The target is the PTS EIIB type-1 domain of the N-acetylglucosamine-specific PTS EIICBA component from Klebsiella pneumoniae.

Target sequence: TQLATSYIAAVGGTDNLKAIDACITRLRLTVGDSAKVNDAACKRLGASGVVKLNKQTIQVIVGAKAESIGDEMKKVVTRGPVA

Starting nanobody, numbered sequentially along the chain: QVQLQESGGGLVAAGGSLRLSCAASGNTSSIDLMGWYRQAPGKERELVASISKGGMEFYADSVKGRFTISRDNAKNTVYLAMASLKPEDTAVYYCAAYSFDYDYYDYGGYGYTAYWGQGTQVTVSS

Backbone model:
């Protein structure tokens, strides 16, 4: 949960997140503006890289936990407080 | 501080439609997520639908395909369009808003503040 919240902040917060998906090793994110994505913050959280495919589409290479991180990010963004 | 005012509840026959509104006032630029919860007598409050500042939507399985949430950012208002209403939808519906605290330089901790409306009764007669 704390890692997921940190990735949300690193990619520009909830106003920058339009969609959250994941593959096996990558978060696949639709954003309002890829320029708001902080590559260095993502790397400090353990990502090996950030791929900015265009202004609104990015991938964050997080490794084998990508699906669990993406699921938790989606829950935080759309469901509010979880104990 | 944020205040929430619900409107649009009432009595409707099964199969009918209602549209709930929730207007936010105060420090509304800080709101990251708005949504609707409902609570039927003797049951716990449950999340019905939500919409993030970025436009991501969530629907409970029991309302998917029948309810639609939307947000008018200029008016800081969230709407819940309810169609094909069933007696089991009878509940007090509460608007909720959440403001998340982000620290871009300290990713170890985040807080949030929740705001709640007073509730509006929806009653669906058979």
């Amino acid at each position: 949960t704390q890692l997921a919240t940190s990735y949300i902040a690193a990619v520009g917060g909830t106003d920058n997140l339009k969609a959250i998906d994941a593959c096996i090793t990558r978060l696949r994110l639709t954003v309002g503006d890829s320029a708001k994505v902080n590559d260095a913050a993502c790397k400090r959280l353990g990502a090996s890289g950030v791929v900015k495919l265009n202004k609104q589409t990015i991938q964050v290479i997080v490794g084998a936990k990508a699906e669990s991180i993406g699921d938790e990010m989606k829950k935080v963004v759309t469901r509010g407080p979880v104990a | 501080q944020v205040q929430l005012q619900e409107s649009g509840g009432g009595l409707v026959a099964a199969g009918g439609s209602l549209r709930l509104s929730c207007a936010a006032s105060g420090n509304t630029s800080s709101i990251d997520l708005m949504g609707w919860y409902r609570q039927a007598p003797g049951k716990e409050r449950e999340l019905v639908a939500s919409i993030s500042k970025g436009g991501m939507e969530f629907y409970a399985d029991s309302v998917k395909g029948r309810f639609t949430i939307s947000r008018d950012n200029a008016k800081n208002t969230v709407y819940l369009a309810m169609a094909s209403l069933k007696p089991e939808d009878t509940a007090v519906y509460y608007c909720a808003a959440y403001s998340f605290d982000y620290d871009y330089y300290d990713y170890g901790g985040y807080g949030y503040t929740a705001y709640w409306g007073q509730g509006t009764q929806v009653t669906v007669s058979s």

Nothing here is measured in the lab; every structure and every effect on binding is a computed prediction.

Are T28->I and F58->D in the binder a good idea or a bad idea for binding? A bad idea: predicted binding drops sharply. F58 in CDR2 rests against target T78 and R79, while T28 in CDR1 has no stable contact. The candidate has no reliable bound structure. Trading a broad ring for a small acid is the likelier cause, though the changes are not tested separately.

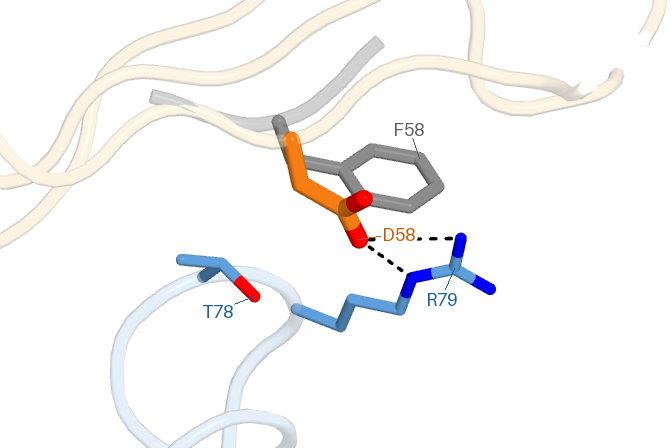
F58->D beside target T78 and R79, with the old side chain gray, the new one orange and target residues blue. Here and below, any dashes link polar atoms that lie close in one sampled model; some don't hold up in repeat predictions, and the text doesn't count them.

Does the candidate with K53->H and M56->T lose affinity? Yes, much of its predicted affinity is lost. In CDR2, K53 leans on target D15, and M56 spreads across target K18, A19, I20, K74, V77 and T78. No dependable complex emerges afterward. Short, polar threonine probably cannot cover what flexible methionine does, although histidine may share the blame.

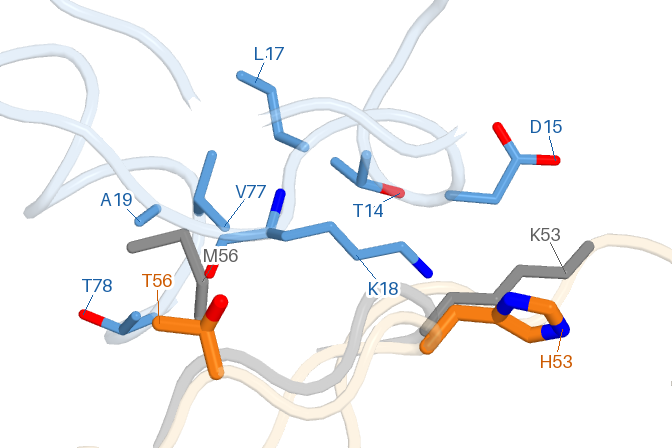
M56->T and K53->H near target T14, D15, K18, A19, V77 and T78.

What happens to binding with M56->V and Y104->F? It is predicted to fall steeply. Valine keeps CDR2 position 56 hydrophobic but shortens it, while phenylalanine removes the hydroxyl from a CDR3 ring lying against target A9. The new contacts cannot be placed with confidence, but the result suggests that position 56 needs reach as well as hydrophobicity.

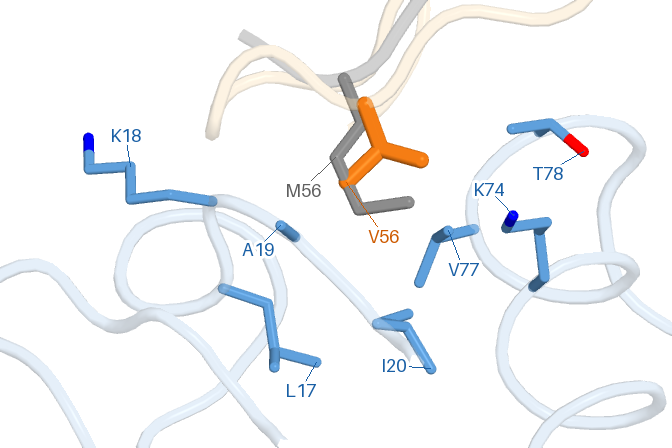
M56->V near target K18, A19, I20, K74, V77 and T78.

Do S52->L and M56->Y make this a better binder? No, a far worse one in the prediction, with no trustworthy bound arrangement. Binder S52 only grazes target V77, which M56 also touches. Enlarging both CDR2 residues may crowd this patch, and a rigid ring cannot bend to fit as methionine can.

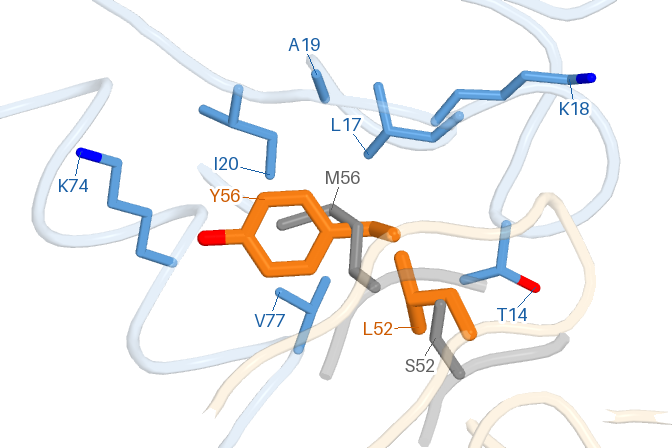
M56->Y and S52->L near target L17, K18, A19, I20 and V77.

Do Y102->H and Y112->L reduce binding? Yes, they greatly reduce modelled binding. In CDR3, Y102 covers target I8, G13 and T14, and Y112 sits against target P81. The candidate's placement is uncertain. Aromatic rings pair well with proline, and histidine is smaller and more polar than tyrosine, so either change could cost useful packing.

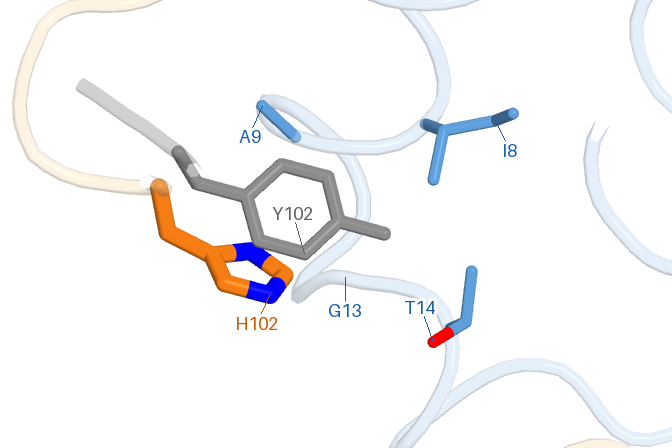
Y102->H near target I8, A9, G13 and T14.

Do T28->I and G108->Q reduce the binder's affinity? No, predicted affinity increases, and this candidate replaces the starting design as the running best. CDR1 position 28 still has no lasting contact. In CDR3, G108 brushes target Q2 and S6, whereas glutamine brushes only Q2. These contacts do not explain the gain, but the tolerance for I28 points further toward F58->D as the first candidate's problem.

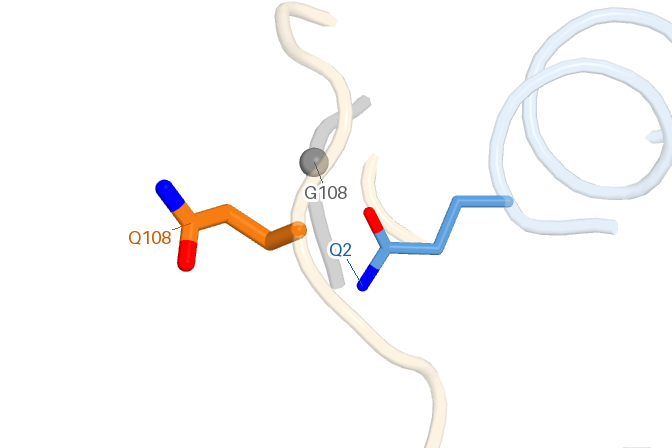
G108->Q beside target Q2.

Is pairing L33->F with Y98->D a good idea or a bad one? A bad one: computed binding plunges, and no convincing complex forms. L33 in CDR1 nestles against target T78 and R79, where a ring may be too bulky. Y98 in CDR3 makes no consistent target contact, but an acid there could unsettle the base of the loop.

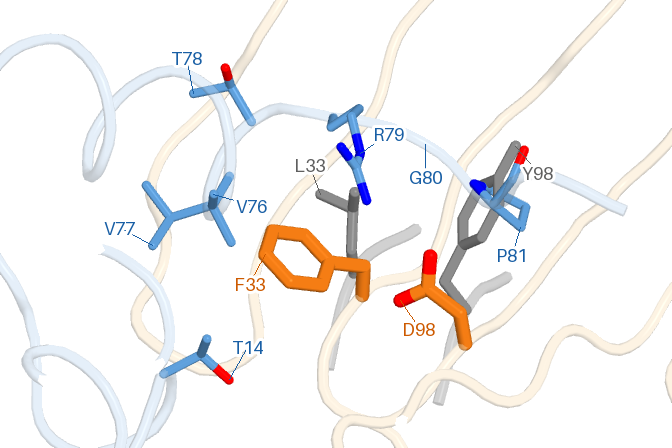
L33->F and Y98->D near target V77, T78, R79 and G80.

Does the candidate with F58->Y and Y98->L lose affinity? No, it gains predicted affinity and becomes the running best. Binder F58 touches only target R79 by this point; tyrosine keeps the ring, adds a hydroxyl and meets T78 as well. Binder L98 comes into light contact with target R79 and G80, and binder Y110 picks up target V82. Fuller coverage of this helix end may help, though neither change can claim the credit alone.

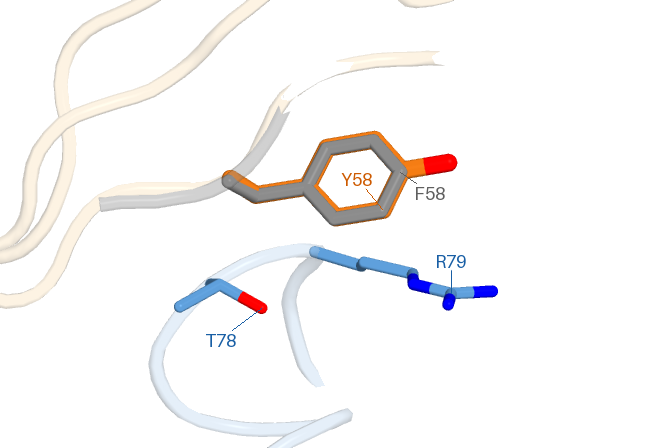
F58->Y beside target T78 and R79.

What happens to binding with D106->G and Q108->G? It is expected to go up, and both CDR3 changes enter the running best. Position 106 goes from no stable contact to skimming target A9. Where Q108 only brushes target Q2, the restored glycine makes backbone hydrogen bonds with Q2 and S6. Binder Y102 and Y110 give up target I8 and V82, respectively. Since the starting design has G108 without these bonds, added flexibility at 106 may help the loop settle against the helix.

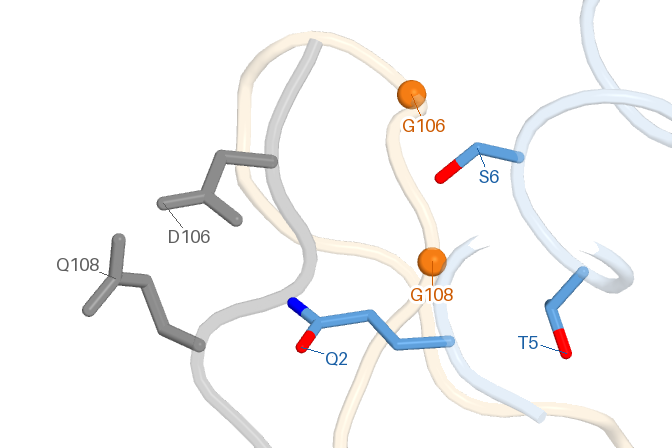
Q108->G and D106->G near target Q2, T5 and S6.

Do Y58->D and S99->A improve the binder? No, it is predicted to be much worse, with no well-defined position on the target. S99 in CDR3 has no regular contact, whereas binder Y58 lies against target T78 and R79. Losing that ring is again the natural suspect.

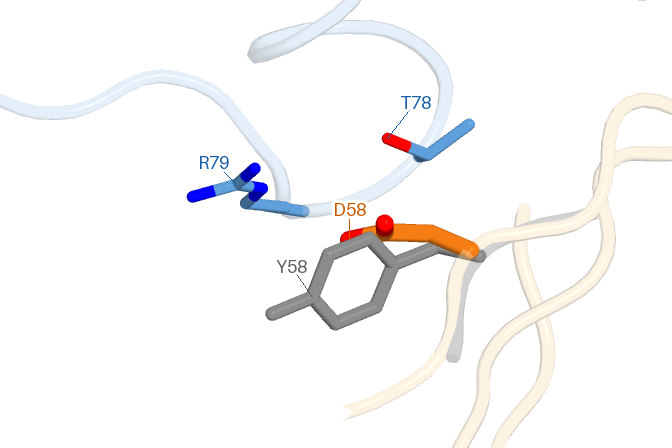
Y58->D beside target T78 and R79.

Do Y102->K and G106->T reduce binding? Yes, by a large margin in the prediction. Binder Y102 now rests on target T5 and A9, and G106 skims A9; neither replacement holds a contact. Binder Y104 and Y105 find new packing, but D32 and K53 lose theirs on target T14, and binder F100 leaves target V76. A charged lysine probably suits this uncharged patch poorly, and threonine may restrict the loop.

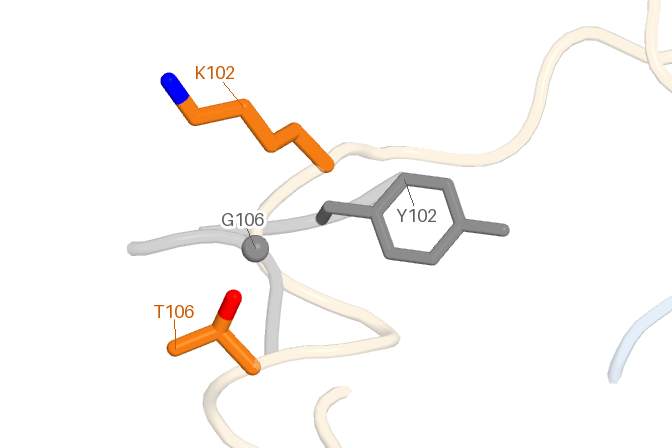
Y102->K and G106->T in the binder.

Do G54->W and D101->Y lower affinity? Yes, modelled affinity falls a long way. G54 in CDR2 shares a backbone-to-backbone hydrogen bond with target T14. Tryptophan bonds to the backbone of target T14 and D15 and lies against D15 and K18, while CDR3 position 101 loses its faint touch on target T5. Binder K53 gains a salt bridge to target D15 but stops packing on it, and both K53 and binder D32 lose packing on target T14. The new contacts seem not to repay the disturbed fit.

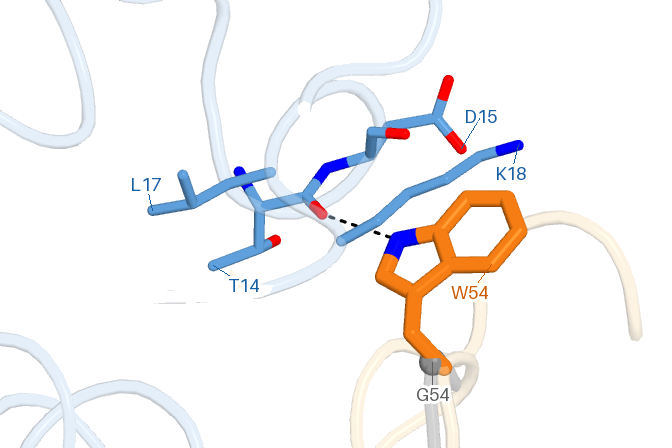
G54->W near target T14, D15, L17 and K18.

Y58->D with T113->S: good idea or bad idea? Bad idea, as predicted binding drops heavily. CDR3 position 113 has no stable contact either way. Binder D58 still touches target T78 and replaces packing on R79 with a salt bridge, while binder F100 loses target V77 and binder G108 its bond to target S6. Every candidate with D58 fares badly, suggesting that charge pairing is no substitute for the ring.

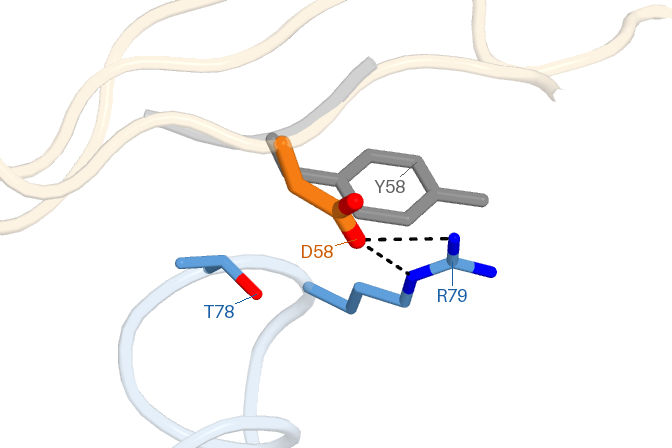
Y58->D with target T78 and R79 alongside.

Does the candidate with G106->F and G108->T lose affinity? Yes, predicted affinity is lost. Phenylalanine gives up glycine's light touch on target A9, and threonine merely grazes target Q2, without the backbone bonds to Q2 and S6. This stretch of CDR3 may need a shape that glycine adopts more easily.

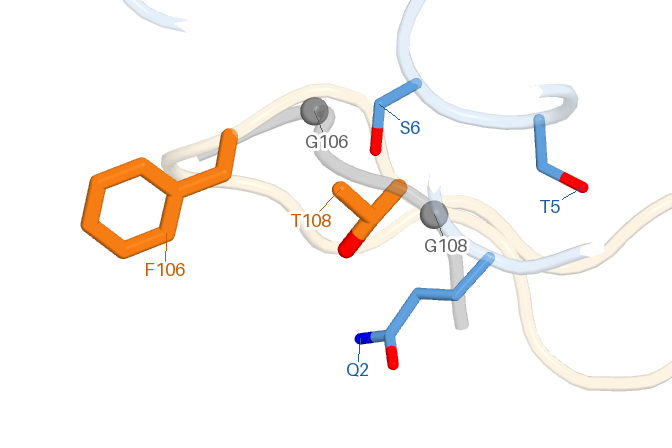
G108->T and G106->F near target Q2, T5 and S6.

What happens to binding with S52->R and G108->N? It is predicted to go far down, leaving no credible bound structure. Binder S52 sits just within reach of target L17 and V77, and arginine, like leucine earlier, may not fit. Asparagine could also disrupt the backbone bonds from binder position 108 to target Q2 and S6.

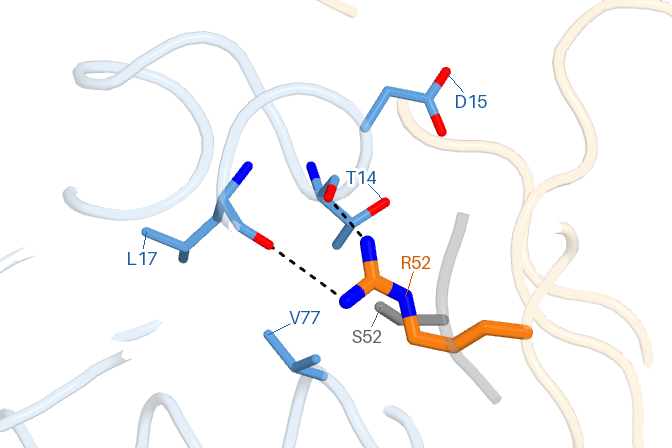
S52->R near target T14, D15, L17 and V77.

Do K53->R and Y107->S make a better binder? No, the prediction is for a worse one. Arginine keeps lysine's packing on target T14 and D15. In CDR3, serine loses tyrosine's hydrogen bond to target R44 and only brushes target Q2, while binder G108 loses its bond to target S6. The damage therefore seems to lie mainly in CDR3.

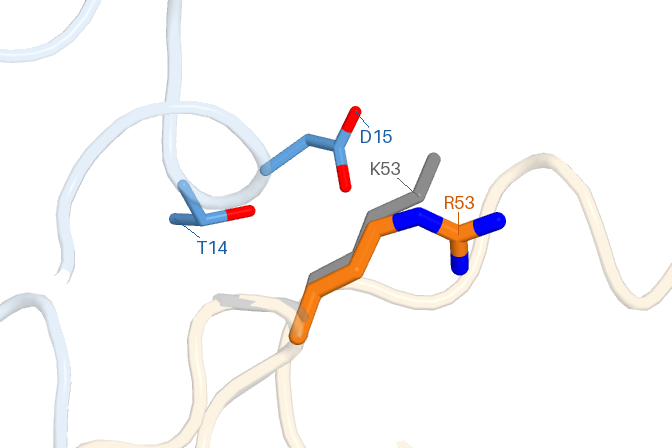
K53->R beside target T14 and D15.

Do L33->A and D101->R reduce binding? Yes, computed binding is severely reduced. Alanine keeps target T78 but no longer reaches R79, and arginine loses aspartate's slight contact with target T5. Despite new packing by binder S50, S52 and L98, binder K53 and G54 lose their hold on target T14, and binder Y102 leaves target T5. The interface may be shifting to fill the space that leucine vacates.

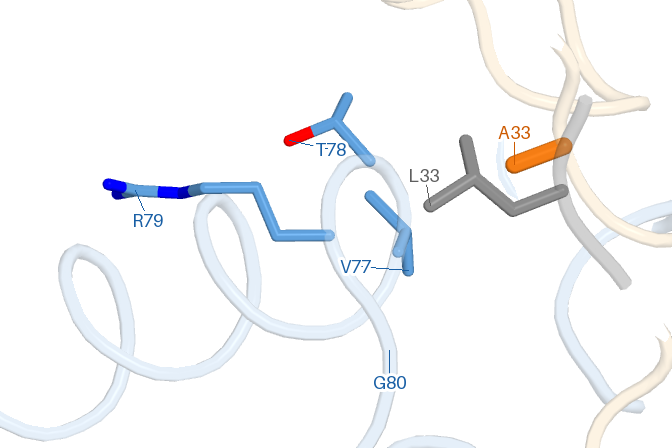
L33->A near target V77, T78, R79 and G80.

Do L33->W and K53->Y reduce the binder's affinity? Yes, predicted affinity decreases greatly, and the bound arrangement is unresolved. Large rings replace leucine against target T78 and R79 and lysine against target T14 and D15. Crowding is plausible at either site, and tyrosine also removes a positive charge beside the acidic D15.

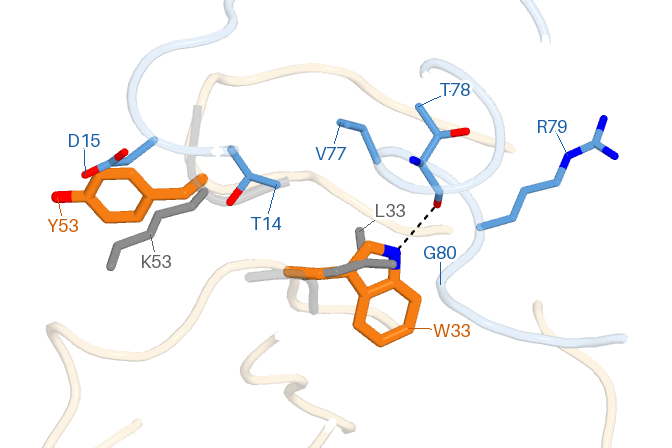
L33->W and K53->Y near target T14, D15, T78 and R79.

The best design overall comes from the ninth candidate and is predicted to bind far better than the start. It carries T28->I, F58->Y, Y98->L and D106->G, with position 108 back at glycine.

Final sequence: QVQLQESGGGLVAAGGSLRLSCAASGNISSIDLMGWYRQAPGKERELVASISKGGMEYYADSVKGRFTISRDNAKNTVYLAMASLKPEDTAVYYCAALSFDYDYYGYGGYGYTAYWGQGTQVTVSS

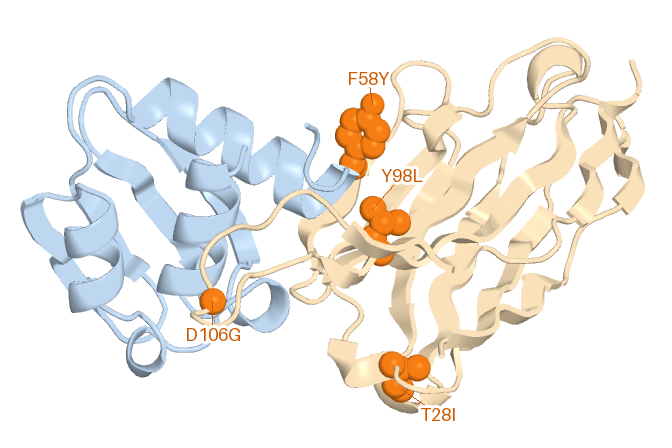
The whole final complex, with the target pale blue, the binder pale orange and side chains that differ from the start as orange spheres.

Against target T78 and R79, the predictions favor an aromatic ring at binder position 58, tyrosine in the best design, and a medium-sized leucine at 33, supported by framework L47 and a hydrogen bond from S50. They favor a long, flexible methionine at 56 across target K18, A19, I20 and V77. Around target T14 and D15, they favor keeping binder D32, K53 and G54, with a small residue at 52.

In CDR3, they favor rings: F100 against target T14, V76, V77, G80 and P81, Y112 against target G80 and P81, Y102 against target T5 and A9, and Y107 bonding to target R44. Binder glycines at 106 and 108 appear to let the backbone meet target Q2 and S6.

Because the changes come in pairs, these single-position lessons are inferences. With that caution, the predictions argue against aspartate at 58, much larger or smaller residues at 33, short or rigid ones at 56, bulk at 52 or 54, and replacing the contacting CDR3 rings, even when a candidate gains a hydrogen bond or salt bridge.